# Reading mutations in a minibinder for a Knr4/Smi1-like protein

The target, a Knr4/Smi1-like domain-containing protein from Bacillaceae: MPVKVEWKFEKPVATDRVLKQLENDLKVTLPFSYQQLVKQHNGARPRPNVIKTSNGNDRVVKTFLTVHPTKGGVKDVSEWLVNQLPKDMIPFANDPFGNYFCFNYETSRKEPTIVFWSHEKQQVESLANCFEEFLNNFI

The starting binder, 85 residues long: MTLEEAEKALREGREFINTKYPGEPKRIYARIDNDTLDIYQPVPSPDGGYWELIGRPPKYPGQTFDAYIRENAEILIEDGFEVVN

Predicted complex (target, then binder):
């Protein structure tokens, strides 16, 4: 049974209008489970905050990026990293060292996989087949 | 550190250390840029190193600067940081 995640330091919750605008700006469909999360706990920090991985390189989540169009949000970080992130990747959370958890839309604009991008190594690591699976891996 | 100490240190642009949690940077530097914070970590190099931007904590239009600083001070304390003297 997945652990219960406590969400801290929340920003104002997302509305359907904010989320639709973000989808239009990014030209993707955001996962339903992600939209439900940010309607309850936008821009928040999880506790526990470690994502278990199959290869033993567990990853720390620091903050889910706010979906509001402000400095440090999903849109802002996407634009900030436009020349560094691989194509079709949208950052939704960071780690403590400036790396990002991303939706990977390479194979589908509606059903992204979840990856970790290390800016130092310029490497992408697959984490989950969908956002709901990703959320179930907190430890 | 106390919340008040963390708030003062953020306003002054001071460095913080973390010896408590190995999953956090050992040292960070916070700088105010146009009423919001930029968070840096040191990266060593042959030339003596540089500061790398690792975070841009958001501030909402309705959030006062004092409330924004207090929130980020609370986060630093929760993450195990202490101000560098």
């Amino acid at each position: 049974m997945p652990v219960k995640v406590e969400w801290k330091f929340e920003k104002p919750v997302a509305t359907d209008r904010v989320l639709k605008q973000l989808e239009n700006d990014l030209k993707v469909t955001l996962p339903f489970s992600y939209q439900q999360l940010v309607k309850q706990h936008n821009g928040a920090r999880p506790r526990p905050n470690v994502i278990k991985t199959s290869n033993g390189n567990d990853r720390v989540v620091k903050t889910f990026l706010t979906v509001h169009p402000t400095k440090g949000g999903v849109k802002d970080v996407s634009e900030w990293l436009v020349n560094q992130l691989p194509k079709d990747m949208i950052p939704f959370a960071n780690d403590p060292f400036g790396n990002y958890f991303c939706f990977n839309y390479e194979t589908s604009r509606k059903e992204p996989t979840i990856v970790f991008w290390s800016h130092e190594k310029q490497q992408v690591e697959s984490l989950a087949n969908c956002f709901e699976e990703f959320l179930n891996n907190f430890i | 550190m106390t919340l008040e100490e963390a708030e003062k240190a953020l306003r002054e642009g001071r460095e913080f250390i973390n010896t408590k949690y190995p999953g956090e940077p050992k040292r960070i530097y916070a700088r105010i840029d146009n009423d919001t914070l930029d968070i840096y970590q040191p990266v060593p190099s042959p030339d003596g190193g540089y500061w790398e931007l690792i975070g841009r904590p958001p501030k909402y239009p309705g959030q006062t600067f004092d409330a924004y600083i207090r929130e980020n001070a609370e986060i630093l304390i929760e993450d195990g940081f202490e101000v560098v003297n």

The target's site combines exposed aromatics (F9, W80, F97) with positive side chains (K8, K11, R45, K62, K71) and the acidic D76, many of them on loops. All structures and binding changes here are computed predictions, not measurements. Each mutant is compared with the parent sequence, meaning the best binder so far.

## 1. E24I, Y60F, E71T

Problem: Do these mutations tend to improve or spoil predicted binding?

Solution: They spoil it badly, leaving no reliable placement for the binder. In the parent, loop residue E24 and helix residue E71 form salt bridges with the target's K62 and K11, while Y60 rests on the target's K11 and P12. Losing the acids may be the cause, but no mutation is tested alone.

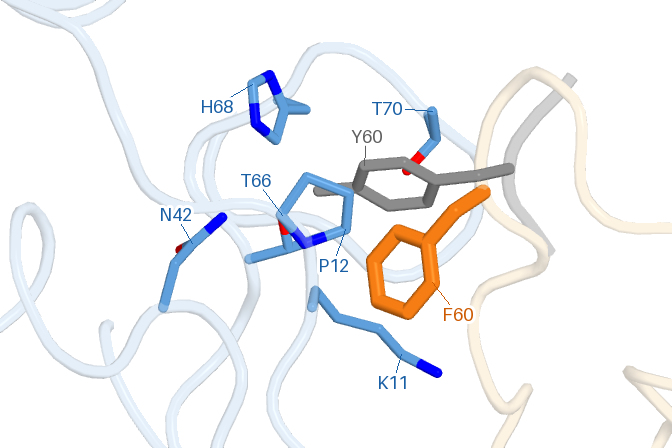
Y60F laid onto the parent's pose near target K11, P12, H68 and T70, with the old side chain gray, the new orange and target residues blue. In every panel, a dashed line is a polar contact in that particular model; some don't hold up in repeat predictions, and the text doesn't count them.

## 2. E52R, R56M, E71G

Problem: Is this combination neutral for predicted binding?

Solution: No, it's detrimental, and the binder docks differently. Strand residue 52, which grazed the target's H119, now brings a positive charge near the target's K71. Loop residue 56 loses its salt bridge to the target's D76, and G71 has no lasting contact. Poorer charge matching is a plausible explanation.

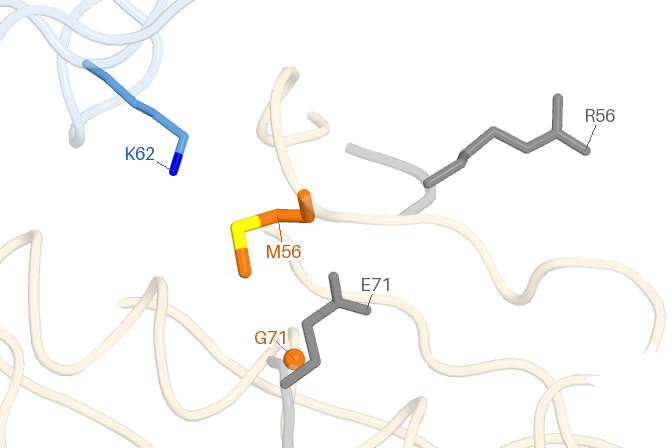
R56M and E71G, with target K62.

## 3. L37S

Problem: Should we expect L37S to boost binding?

Solution: No, expect a steep decline, with no dependable pose. The binder's L37 only brushes the target's K71, so contacts explain little. Leucine may support the binder's third strand in a way that small, polar serine cannot.

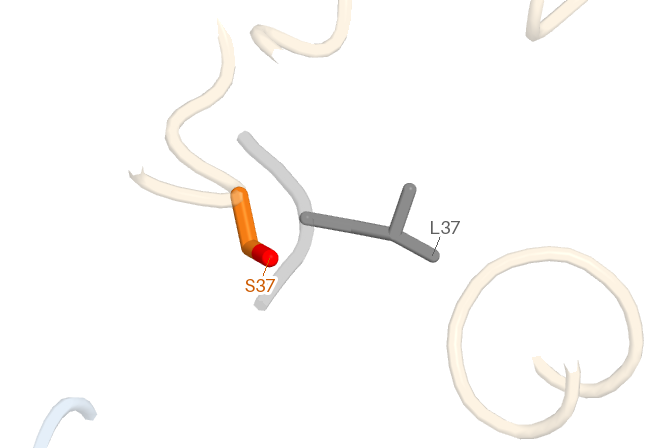
L37S, with no target residue close enough to draw.

## 4. G23R

Problem: What happens to predicted binding if we go with G23R?

Solution: It gets weaker. Glycine grazed the target's P96 and F97, whereas arginine finds no stable partner. The binder's E24 and P25 leave the target's P96, and E24 loses the target's K62, although binder Y21 and K26 reach target F97. Glycine's flexibility may help shape this loop.

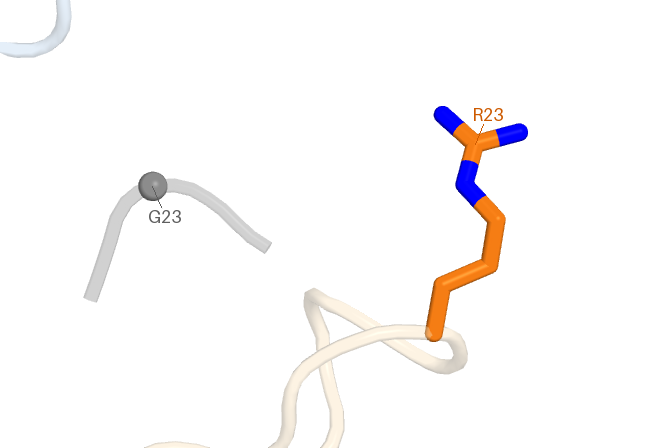
G23R, with no target residue close enough to draw.

## 5. I54Q

Problem: Does I54Q tend to improve or spoil modelled binding?

Solution: It tends to spoil it. Isoleucine, on the binder's fourth strand, lies against the target's F97 and G98. Glutamine instead hydrogen-bonds to the backbone of G98, which apparently does not repay the lost nonpolar contact.

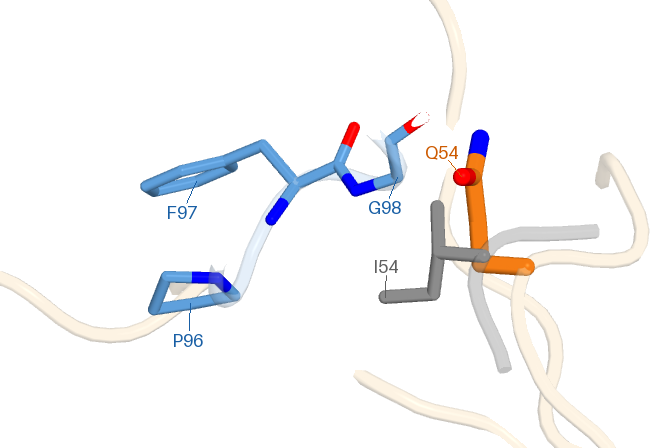
I54Q, with target P96, F97 and G98.

## 6. T36V, Q41L, Y60M

Problem: Is this set a neutral change for predicted binding?

Solution: No, it's beneficial, and this mutant becomes the parent sequence. On the binder's third strand, V36 gives up a hydrogen bond to the target's K71 but still touches it, and L41 settles against the target's F97, which glutamine only skimmed. Flexible M60 keeps the target's K11 and P12 and adds H68 and T70. Better nonpolar packing may explain the gain, though no single mutation can be credited.

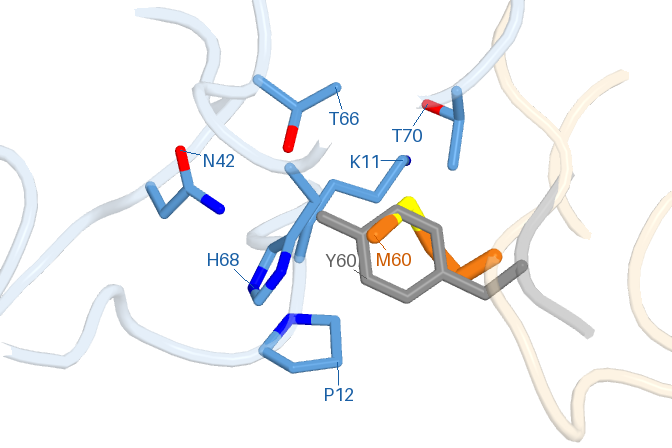
Y60M, with target K11, P12, H68 and T70.

## 7. L53V, R56A, I75W

Problem: Should we expect these mutations to boost binding?

Solution: No, expect a large decline and no trustworthy pose. Shorter side chains replace L53 and R56, which both lay against the target's W80, and alanine cannot pair with the target's D76. Tryptophan may also crowd the spot where helix residue I75 met the target's F9. These effects cannot be separated.

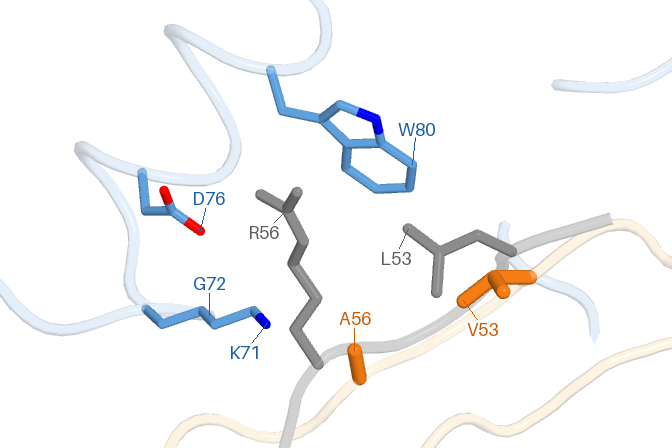
R56A and L53V laid onto the parent's pose, with target K71, D76 and W80.

## 8. I28P

Problem: What does I28P do to predicted binding?

Solution: It gets much weaker. Neither residue holds a contact with the target, yet the binder's E24 and P25 come away from the target's P96. Proline lacks a backbone amide hydrogen, so it may distort the binder's second strand.

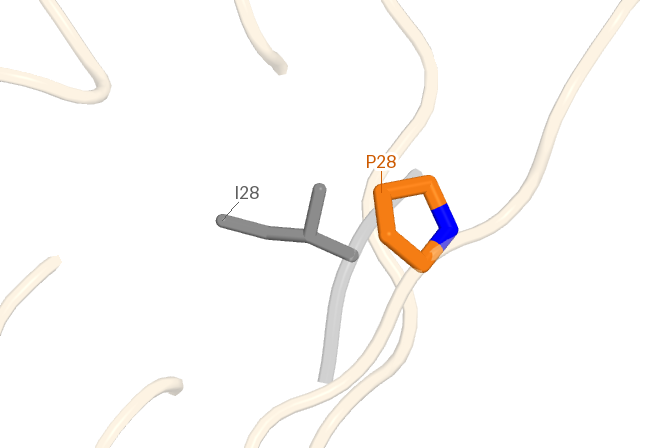
I28P, with no target residue close enough to draw.

## 9. L53F, R56K, D79E

Problem: Do these substitutions tend to improve or spoil predicted binding?

Solution: They spoil it severely, and the binder's position becomes uncertain. In the parent, L53 meets the target's W80, R56 pairs with its D76, and helix residue D79 pairs with its R45, R47 and K62. Every charge is preserved, which suggests that length or shape matters at one or more of these positions.

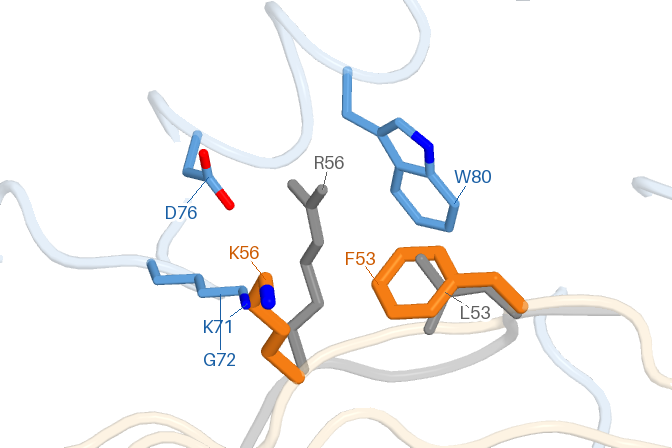
R56K and L53F laid onto the parent's pose, with target K71, D76 and W80.

## 10. L41E

Problem: Is L41E neutral as far as predicted binding goes?

Solution: No, it's highly detrimental, and no convincing pose emerges. Leucine lay against the target's F97. Since uncharged glutamine was tolerated here in the starting binder, the likely trouble is a negative charge beside that ring.

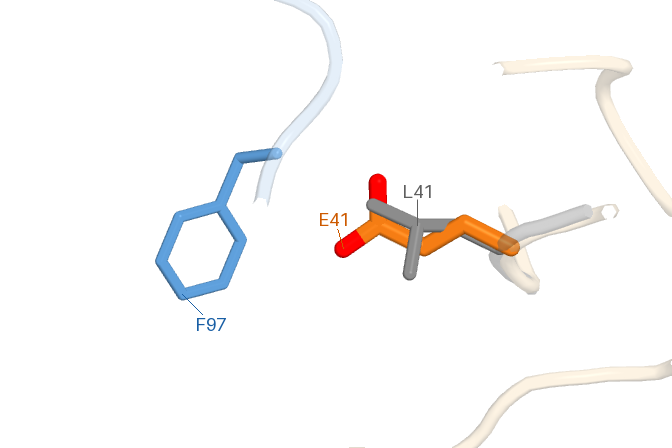
L41E laid onto the parent's pose, with target F97.

## 11. D79N

Problem: Should we expect D79N to boost binding?

Solution: No, expect a sharp decline and a different pose. Aspartate formed salt bridges with the target's R45, R47 and K62, while asparagine keeps no lasting contact. The two are nearly the same size, so the charge itself probably anchors the binder's second helix.

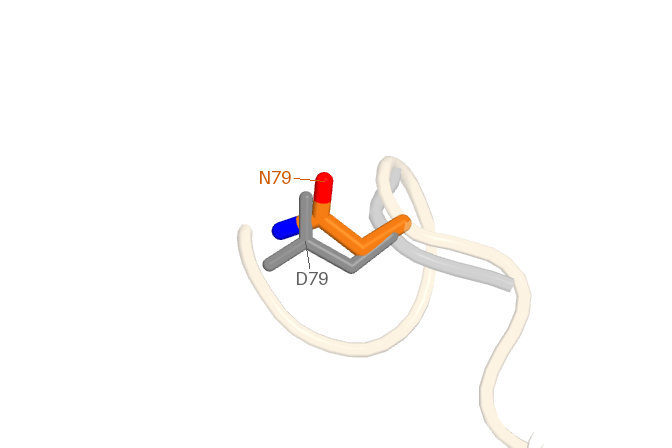
D79N, with no target residue close enough to draw.

## 12. V36T, P42R, R56G

Problem: What happens to predicted binding with this combination?

Solution: It falls steeply, and the binder shifts. T36 only grazes the target's K71, strand position 42 stays out of contact, and G56 loses arginine's hold on the target's D76 and W80. The binder's L41 also leaves the target's F97. Losing arginine may matter, but the blame cannot be assigned.

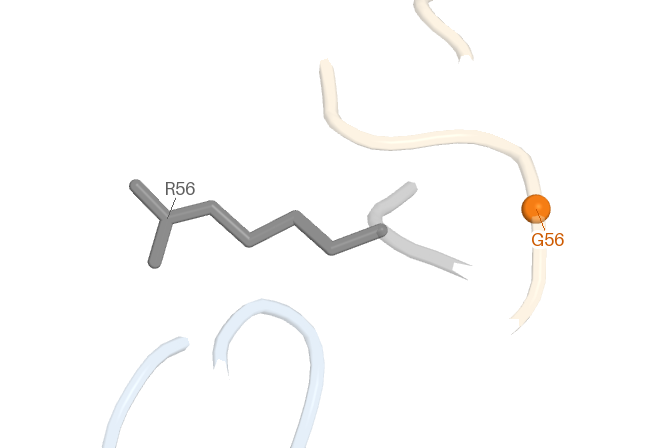
R56G, with no target residue close enough to draw.

## 13. I54M, R56I, E74V

Problem: Do these mutations tend to improve or spoil modelled binding?

Solution: They tend to spoil it. In a shifted pose, M54 trades the target's F97 and G98 for W80 and backbone hydrogen bonds with N94 and Y100. Helix residue V74 still touches the target's F9, but I56 cannot pair with the target's D76. The new contacts apparently do not offset the losses.

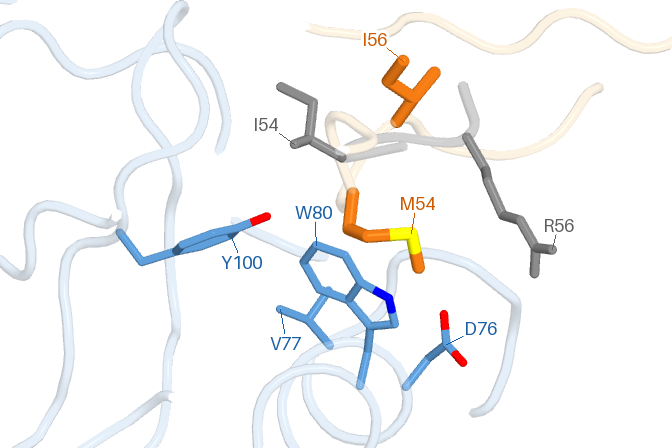
I54M and R56I, with target D76, W80 and Y100.

## 14. P25L, M60N, E78W

Problem: Is this set neutral for predicted binding?

Solution: No, it's very detrimental, and the pose moves. Strand residue L25 adds the target's V60 to its P96 and F97 contacts. Helix residue W78 spreads over the target's E6 to F9, P46 and R47, but gives up salt bridges to K8 and R47. N60 loses methionine's whole patch. A bulky residue's broad contact does not guarantee a better interface.

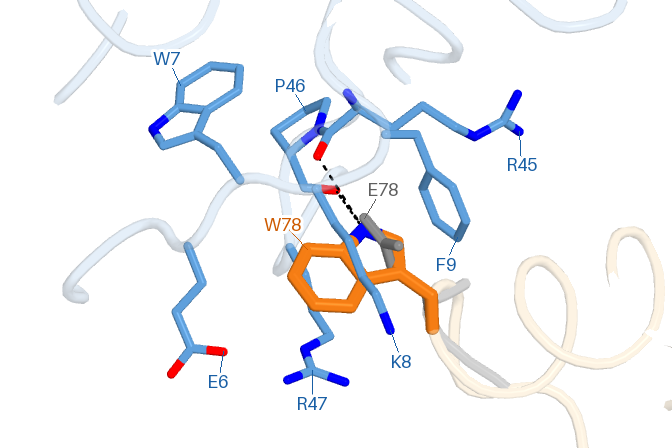
E78W, with target W7, K8, F9, R45 and R47.

## 15. D38W

Problem: Should we expect D38W to boost binding?

Solution: No, expect a major decline, with no reliable docking. Aspartate on the binder's third strand formed a salt bridge with the target's K71. Tryptophan removes the charge and adds bulk, and either could be responsible.

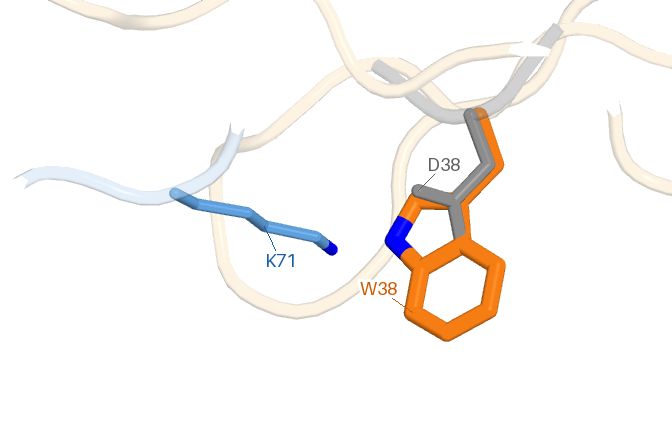
D38W laid onto the parent's pose, with target K71.

## 16. V36Q

Problem: What happens to predicted binding if we go with V36Q?

Solution: It improves, and this mutant becomes the parent sequence. Glutamine rests against the target's K71 as valine did, so the local contact does not explain the gain. A rearrangement elsewhere may contribute: the binder's N18 and Y21 now meet the target's F97, while its E24 and P25 withdraw from that loop.

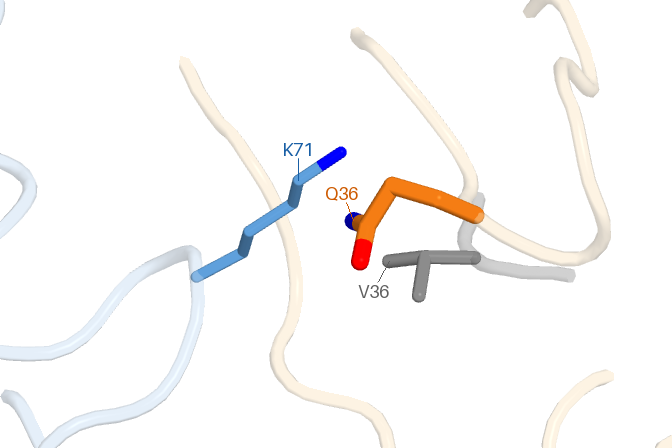
V36Q, with target K71.

## 17. N18L, I28P, Q36T

Problem: Do these substitutions tend to improve or spoil predicted binding?

Solution: They spoil it greatly. Strand residues L18 and P28 both touch the target's F97, but T36 lets go of the target's K71. The binder's K26 leaves target F97, and its E78 loses a salt bridge to target R45. I28P was harmful alone, making it a suspect here.

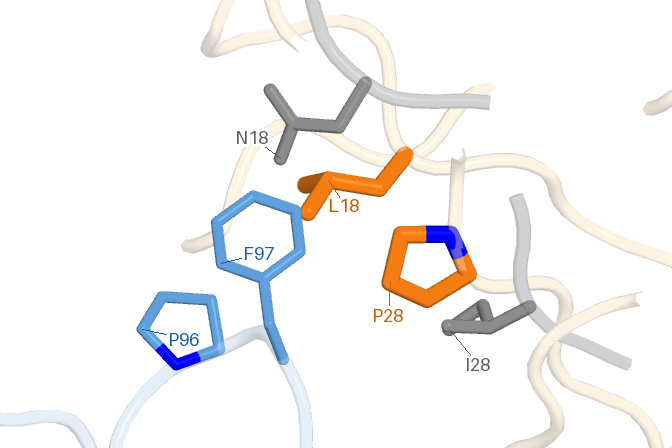
N18L and I28P, with target P96 and F97.

## 18. N18S, L53F, R56E

Problem: Is this combination neutral for predicted binding?

Solution: No, it's strongly detrimental, and no credible pose remains. Serine shortens a side chain that touched the target's F97, and phenylalanine enlarges one against its W80. E56 reverses the charge that paired with the target's D76, so repulsion is plausible, though not tested alone.

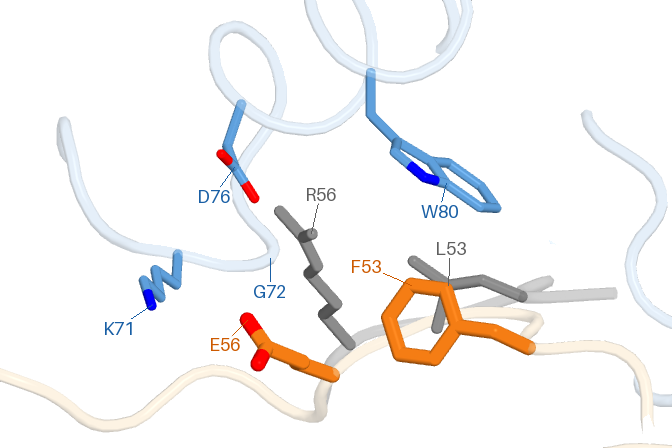
R56E and L53F, with target K71, D76 and W80.

## What the target wants

The best design is mutant 16, which carries T36Q, Q41L and Y60M relative to the start. Its predicted binding is far better, and its interface is modelled with confidence.

Its sequence: MTLEEAEKALREGREFINTKYPGEPKRIYARIDNDQLDIYLPVPSPDGGYWELIGRPPKMPGQTFDAYIRENAEILIEDGFEVVN

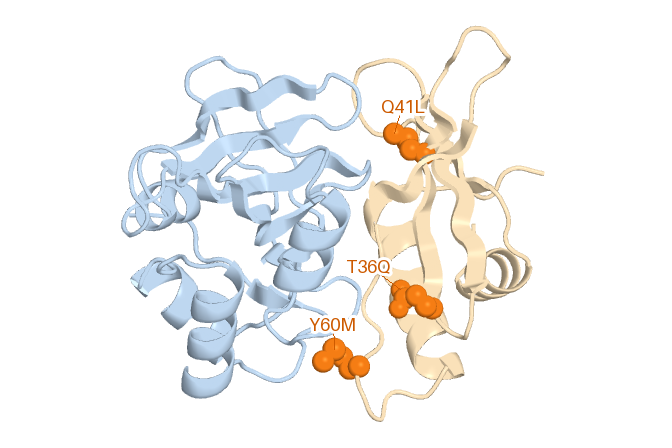
The final complex, with the target pale blue, the binder pale orange and the changed side chains as orange spheres.

The predictions favor an acidic second helix, with binder E71, E78 and D79 facing the target's K11, K8, R45 and K62, and binder I75 against target F9. The evidence for charge is clearest at D79. They also favor binder D38 near target K71, and binder R56 opposite target D76, although R56 was only ever replaced alongside other mutations.

Packing supplies much of the rest. The binder's N18, Y21, K26, I54 and F81 gather around the target's F97, with nonpolar isoleucine preferred to glutamine at 54. Binder L53 meets target W80, and binder M60 covers target K11, P12, H68 and T70. Glutamine is favored at 36, beside target K71, while binder L41 ends up against target E120.

The predictions argue against an acid at binder position 41, tryptophan at 38 and neutralizing D79. They also favor keeping G23, L37 and I28, which make little or no contact but may hold the binder in shape.